# Swaps in a minibinder against the addiction module toxin RelE

Target, the addiction module toxin RelE: MILQQTKAFRRDSSKLKLSDKYFTKLIEYLYLLSQNKPLPPEARDHALIGDWADFRECHISSDVLLIYQMVDVNVVKLVRIGSHSQLFK

Starting binder: MTEEEKKLEKVKSLKKIAKQWEKWNLEEAYEQGENGESIKKTKRKVKRIKKTFARRGRVIKKKHMQ

Predicted starting complex, target first:
């Protein structure tokens, strides 16, 4: 699977301040997604519904969410990353 | 593939993903006009994380006592 990002994700990511612990976790989750493997239970990975159908949400930390989408046959699109308040203003 | 080979492939993939993230963030930093200290901080963070992945992938062999 190929990792891609949106422009929104790139901007979100540039503002994001993660400790080394949670940055490591982010990279590990991206690895698992790139391998089409399940995320661990602590990530609380789940599909979104309604207007957000086709998107998934997981938790990098208690405060930091990753919004992503599985597109085409082999692409994981990284859509947004940040706190709930930042993403859902 | 042996367990050792699987572990080395995982470490290689993790390092590659960390480097891709670095590239994305450096591109945004340049576009936003961020200073060299911010760029250096990003590079140092990725370097530390790549070392962490390499250490986790190491096999520490302990001699067994008879």
């Amino acid at each position: 699977m190929i990792l891609q990002q949106t422009k929104a994700f790139r901007r979100d990511s540039s503002k994001l301040k993660l400790s080394d612990k949670y940055f490591t976790k982010l990279i590990e989750y991206l690895y698992l997604l790139s391998q089409n493997k399940p995320l661990p239970p602590e990530a609380r990975d789940h599909a979104l519904i309604g207007d957000w159908a086709d998107f998934r949400e997981c938790h990098i930390s208690s405060d930091v969410l990753l919004i992503y989408q599985m597109v085409d046959v082999n692409v994981v699109k990284l859509v947004r990353i940040g706190s709930h308040s930042q993403l859902f203003k | 593939m042996t367990e050792e080979e699987k572990k080395l492939e995982k470490v290689k993939s993790l390092k590659k993903i960390a480097k891709q993230w670095e590239k994305w963030n450096l591109e945004e930093a340049y576009e936003q006009g961020e200073n060299g200290e911010s760029i250096k901080k990003t590079k140092r963070k990725v370097k530390r994380i790549k070392k962490t992945f390499a250490r986790r992938g190491r096999v520490i062999k302990k001699k067994h006592m008879q």

All structures and binding effects here are predictions, obtained by scoring modelled interfaces rather than by measurement.

## S13H

The first mutant carried S13H in the binder's first helix and was predicted to be neutral. Ser13 had rested against the target's Tyr31, and histidine kept that contact while adding a hydrogen bond to the target's Gln35. An exposed hydrogen bond may gain little, since water can satisfy the same groups. The starting design remained the incumbent, the design to beat.

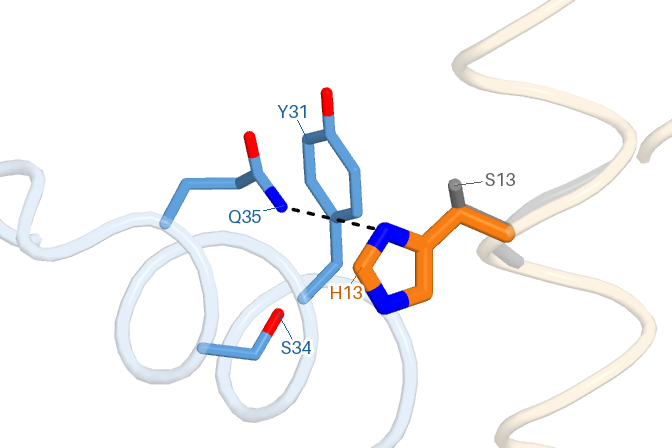
S13H near the target's Tyr31, Ser34 and Gln35, with the old side chain in gray, the new one in orange and target residues in blue. These views use one predicted model apiece and draw its polar contacts as dashes; only those that persist from model to model count as bonds in the text.

## W21Y

With W21Y, also in the first helix, predicted affinity was lower. Trp21 had touched the target's Phe23, whereas tyrosine met Phe9, Ser13, Phe23, Leu26 and Ile27, a mostly hydrophobic patch. The binder's Ala18 also reached the target's Ile27. These broader contacts did not explain the loss, and the swap was dropped.

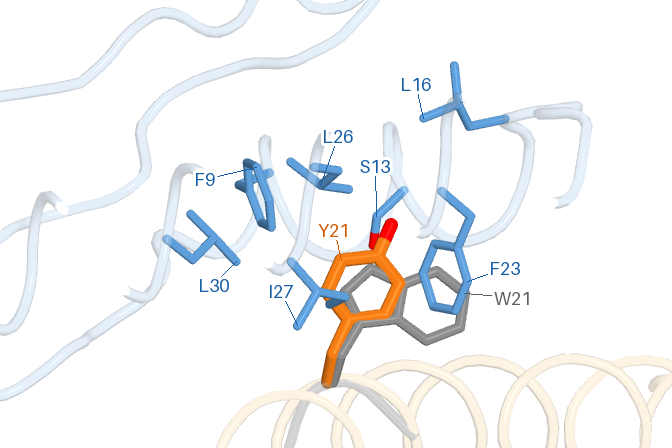
W21Y among the target's Phe9, Ser13, Phe23, Leu26, Ile27 and Leu30.

## W21S

The W21S mutant was predicted to bind far more weakly and was discarded. No reliable bound arrangement emerged, so its contacts could not be read. Serine is small and polar, and it probably could not cover the surface around the target's Phe23 as tryptophan had.

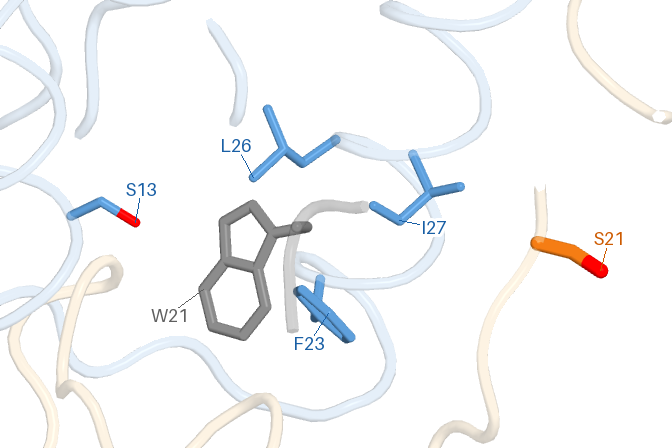
W21S overlaid on the incumbent's pose, with the target's Ser13, Phe23, Leu26 and Ile27.

## R48K

In the binder's second helix, R48K left predicted affinity about the same. Lysine preserved the salt bridge that arginine had made with the target's Asp20 and also lay against that residue, while the binder's Ile49 traded Asp20 for the target's Ile27. Either long, positive side chain apparently served, and the incumbent kept Arg48.

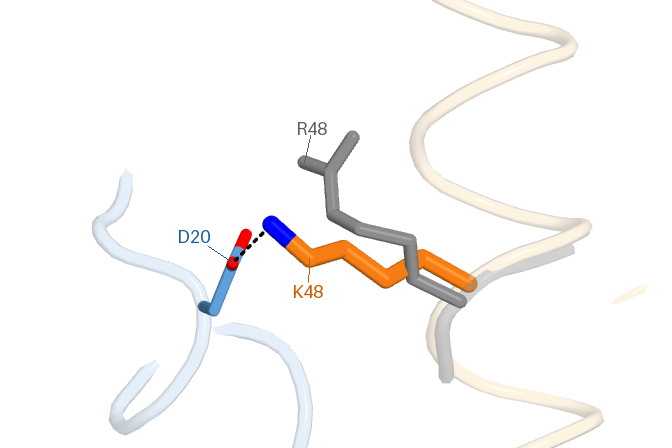
R48K beside the target's Asp20.

## F53W

F53W was predicted to be deleterious. Phe53, in the second helix, had lain across the target's Thr24, Ile27 and Glu28, and tryptophan held only Thr24 and Ile27. The larger ring may have fitted this stretch of target helix less well, and it was not kept.

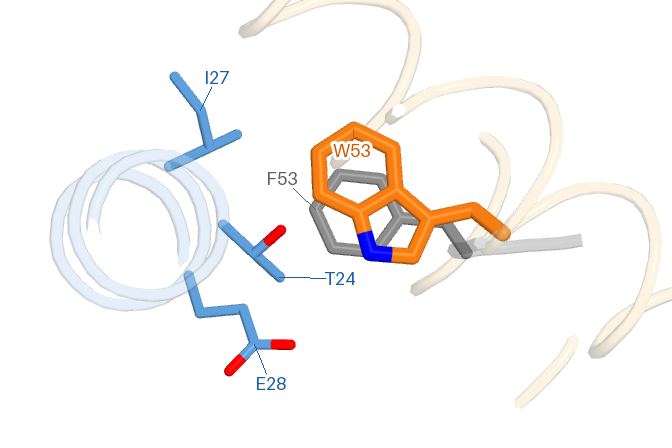
F53W with the target's Thr24, Ile27 and Glu28.

## V46F

The mutant bearing V46F, in the second helix, was predicted to bind more tightly. Both valine and phenylalanine touched the target's Phe23, but an aromatic ring offers a broader nonpolar face and plausibly covered it better.

The change also spread. The binder's Trp21 reached the target's Leu30, and the backbone of the binder's Glu27 formed a hydrogen bond with the target's Arg10. Meanwhile, the binder's Glu28 stopped nestling against the target's Arg11, and its Lys45 lost both a salt bridge to Asp20 and a hydrogen bond to the Leu18 backbone. Improved packing seemed to outweigh those losses, and this mutant became the incumbent.

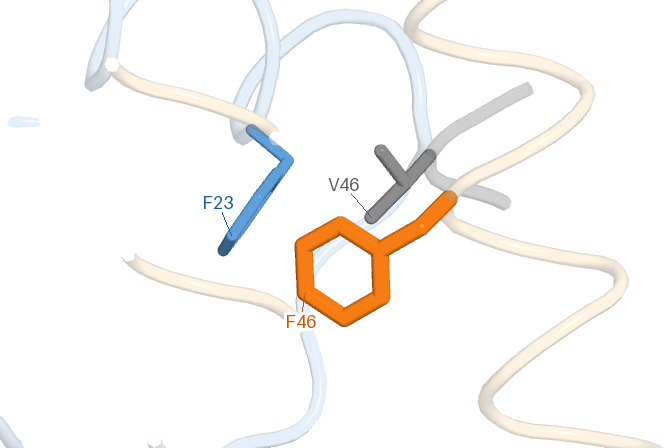
V46F next to the target's Phe23.

## W24F

Predicted affinity fell with W24F. Trp24, in the first helix, had spanned the target's strand residues Leu3, Gln4, Gln5 and Leu78, while phenylalanine reached only Leu3 and Gln5. The binder's Ile17 shifted from the target's Leu3 to Met1, its Gln20 touched Leu3 and hydrogen-bonded to that residue's backbone, and its Glu27 lost the bond to Arg10. The smaller ring probably left the strands less well covered without making up for it elsewhere. Trp24 stayed.

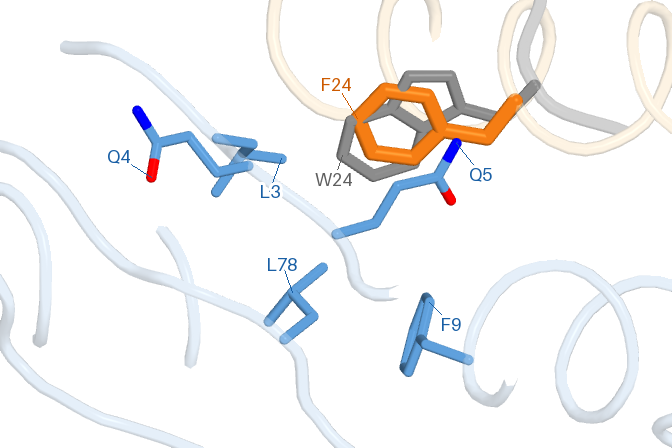
W24F with the target's Leu3, Gln4, Gln5, Phe9 and Leu78.

## R56Y

R56Y, in the second helix, was predicted to weaken binding. Arg56 had formed a salt bridge with the target's Glu28, whereas the uncharged tyrosine found no lasting partner. New contacts from the binder's Ile17 and Trp21, to the target's Met1 and Leu78 respectively, apparently could not replace the charge pair. The swap was rejected.

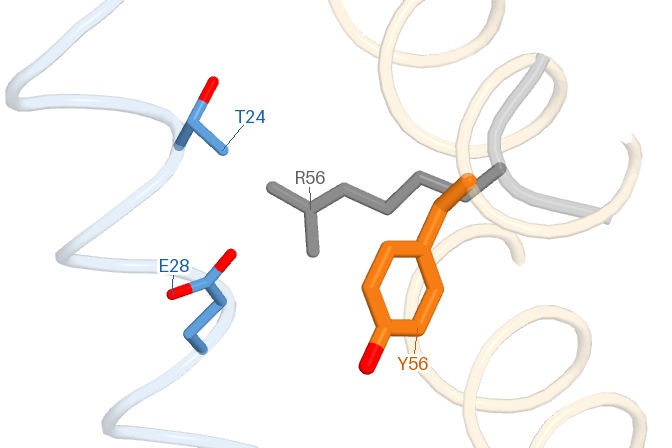
R56Y near the target's Thr24 and Glu28.

## R48H

For R48H, the predicted effect was deleterious. Histidine touched the target's Asp20 and hydrogen-bonded to it, but the salt bridge was gone, and the binder's Lys45 settled against the target's Phe23. Histidine is shorter than arginine or lysine and mostly uncharged at neutral pH. Together with the neutral lysine mutant, this suggested that Asp20 was best met by a full positive charge, so Arg48 remained.

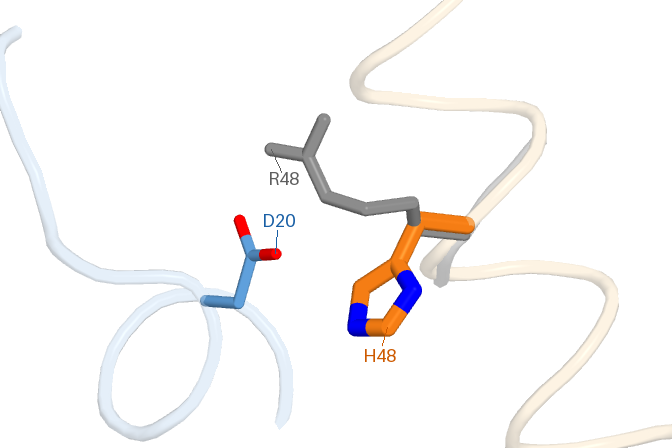
R48H beside the target's Asp20.

## W24M

The W24M mutant was predicted to bind about as tightly as the incumbent. Of tryptophan's partners on the target, methionine kept only Gln5, turning instead toward Phe9 and Arg10. The binder's Glu27 exchanged its backbone hydrogen bond to Arg10 for a salt bridge, while its Glu28 and Lys45 met the target's Arg11 and Phe23 respectively. A flexible side chain may have found compensating contacts that the rigid phenylalanine could not. With no clear gain, the incumbent stood.

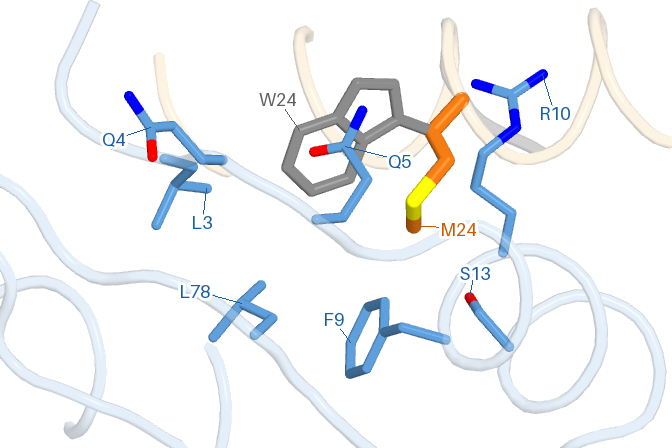
W24M with the target's Leu3, Gln4, Gln5, Phe9, Arg10 and Leu78.

## F46Y

Adding a hydroxyl through F46Y lowered predicted affinity. Tyrosine still touched the target's Phe23, now joined by the binder's Lys45, but it made no hydrogen bond to the target. The contacts alone gave no clear cause, although a polar group without a partner can be costly in a nonpolar setting. Phe46 was retained.

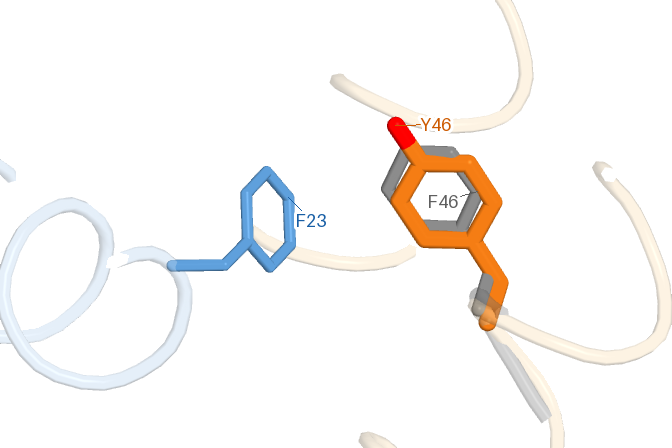
F46Y next to the target's Phe23.

## F53Y

The F53Y mutant was predicted to bind more weakly. In the incumbent, Phe53 lay against the target's Thr24 and Ile27, and tyrosine kept only Ile27. The binder's Lys10 gained a salt bridge to the target's Glu28 and its Lys45 touched Phe23, seemingly too little to compensate. Both tyrosine and tryptophan add bulk and a polar group, so the plain ring appeared to suit this spot better, and it stayed.

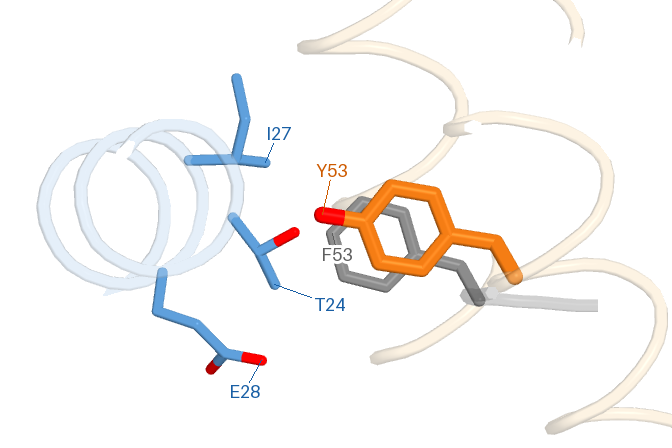
F53Y with the target's Thr24, Ile27 and Glu28.

## W21Y

Made on the incumbent carrying Phe46, W21Y was predicted to be beneficial. In this background Trp21 already contacted the target's Phe9, Ser13, Phe23, Leu26 and Leu30, with a hydrogen bond to Ser13. Tyrosine kept all of these and added Ile27, while the binder's Gln20 gained a hydrogen bond to the backbone of the target's Leu3.

The same swap had been predicted to be deleterious alongside Val46. Positions 21 and 46 both touched the target's Phe23, so Phe46 may have changed how a ring at 21 could sit. A swap's effect can depend on its neighbours, which makes an earlier result provisional. The double mutant became the incumbent.

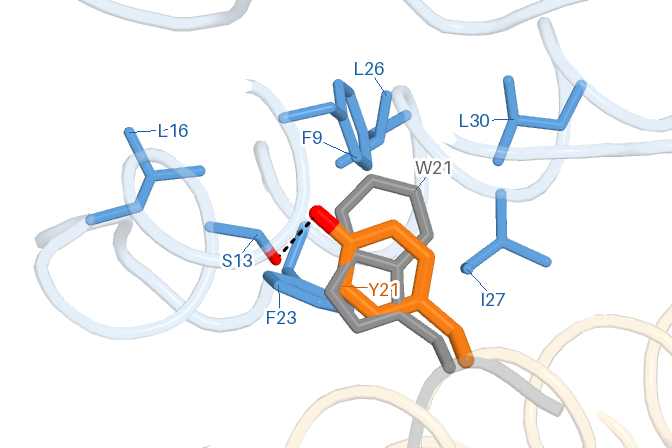
W21Y among the target's Phe9, Ser13, Phe23, Leu26, Ile27 and Leu30.

## N25Q

Lengthening a first-helix side chain with N25Q gave lower predicted affinity. Asn25 had hydrogen-bonded to the target's Ser13. Glutamine did so too and added a bond to that residue's backbone, while the binder's Lys45 touched the target's Phe23. The contacts did not account for the drop, though a longer side chain can cost more to hold in place. Asn25 was kept.

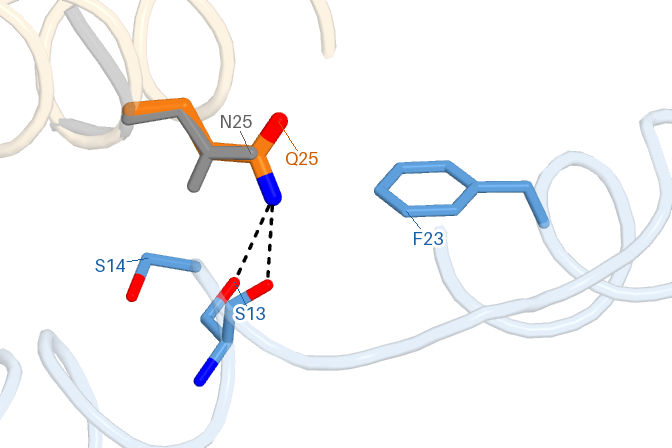
N25Q with the target's Ser13, Ser14 and Phe23.

## Y21F

Y21F, which removed the ring's hydroxyl, was predicted to be deleterious. Phenylalanine kept the target's Phe9, Phe23, Leu26 and Leu30 and picked up Leu78, but it lost Ile27 and all contact with Ser13, including the hydrogen bond. The binder's Gln20 also let go of the target's Leu3 backbone. Here the hydroxyl had a partner and probably helped anchor the ring, so Tyr21 stayed.

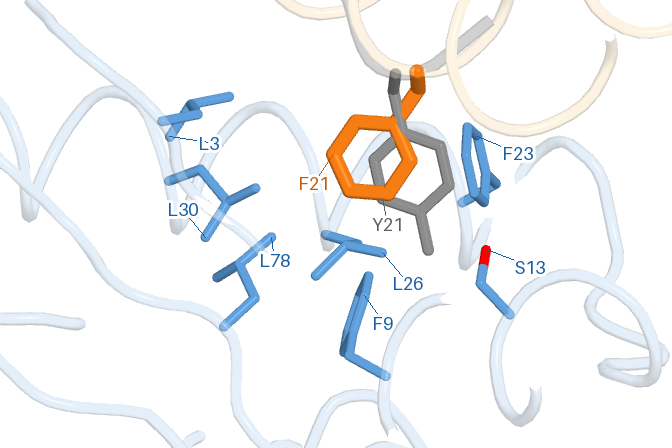
Y21F among the target's Phe9, Ser13, Phe23, Leu26, Leu30 and Leu78.

## S13H

On the double mutant, S13H was predicted to be neutral. As before, the binder's histidine preserved serine's contact with the target's Tyr31 and added a hydrogen bond to Gln35. That bond seemed to be worth little in either background, and the incumbent was unchanged.

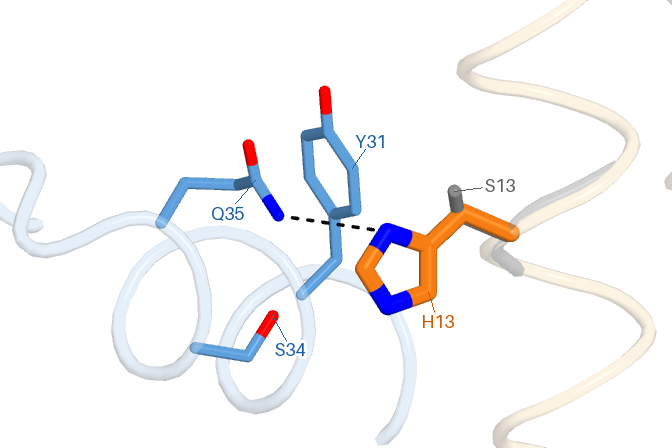
S13H near the target's Tyr31, Ser34 and Gln35.

## The resulting design

The best design overall carried V46F and W21Y. Its interface was modelled with confidence, and it was predicted to bind far more tightly than the starting design.

Final binder: MTEEEKKLEKVKSLKKIAKQYEKWNLEEAYEQGENGESIKKTKRKFKRIKKTFARRGRVIKKKHMQ

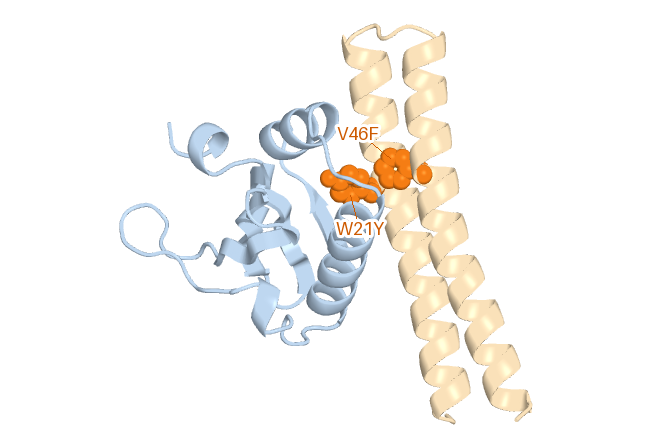
The whole final complex, with the target in pale blue, the binder in pale orange and the side chains that differ from the start as orange spheres.

## What the predictions favored against RelE

The predictions favored aromatic packing around the target's Phe23 and Ile27. Binder positions 46 and 53 did best with phenylalanine. With Phe46 present, position 21 did best with tyrosine, whose ring filled the hydrophobic patch while it hydrogen-bonded to the target's Ser13. The binder's Trp24 covered the target's strands, and methionine was an even alternative. The binder's Leu14, Ile17 and Ile49 supplied further nonpolar contacts but were never varied.

Around this core, the predictions favored complementary charges: arginine or lysine at binder position 48 for the target's Asp20, and arginine at 56 for the target's Glu28. The binder's Glu28 and Glu31, also untested, paired with the target's Arg10. Position 25 preferred asparagine to glutamine, and position 13 accepted serine or histidine.

The changes to avoid, by these predictions, were serine at 21 above all, then phenylalanine at 21 or 24, tyrosine at 46 or 53, tryptophan at 53, and loss of the positive charge at 48 or 56. Extra contacts or hydrogen bonds alone did not ensure higher predicted affinity.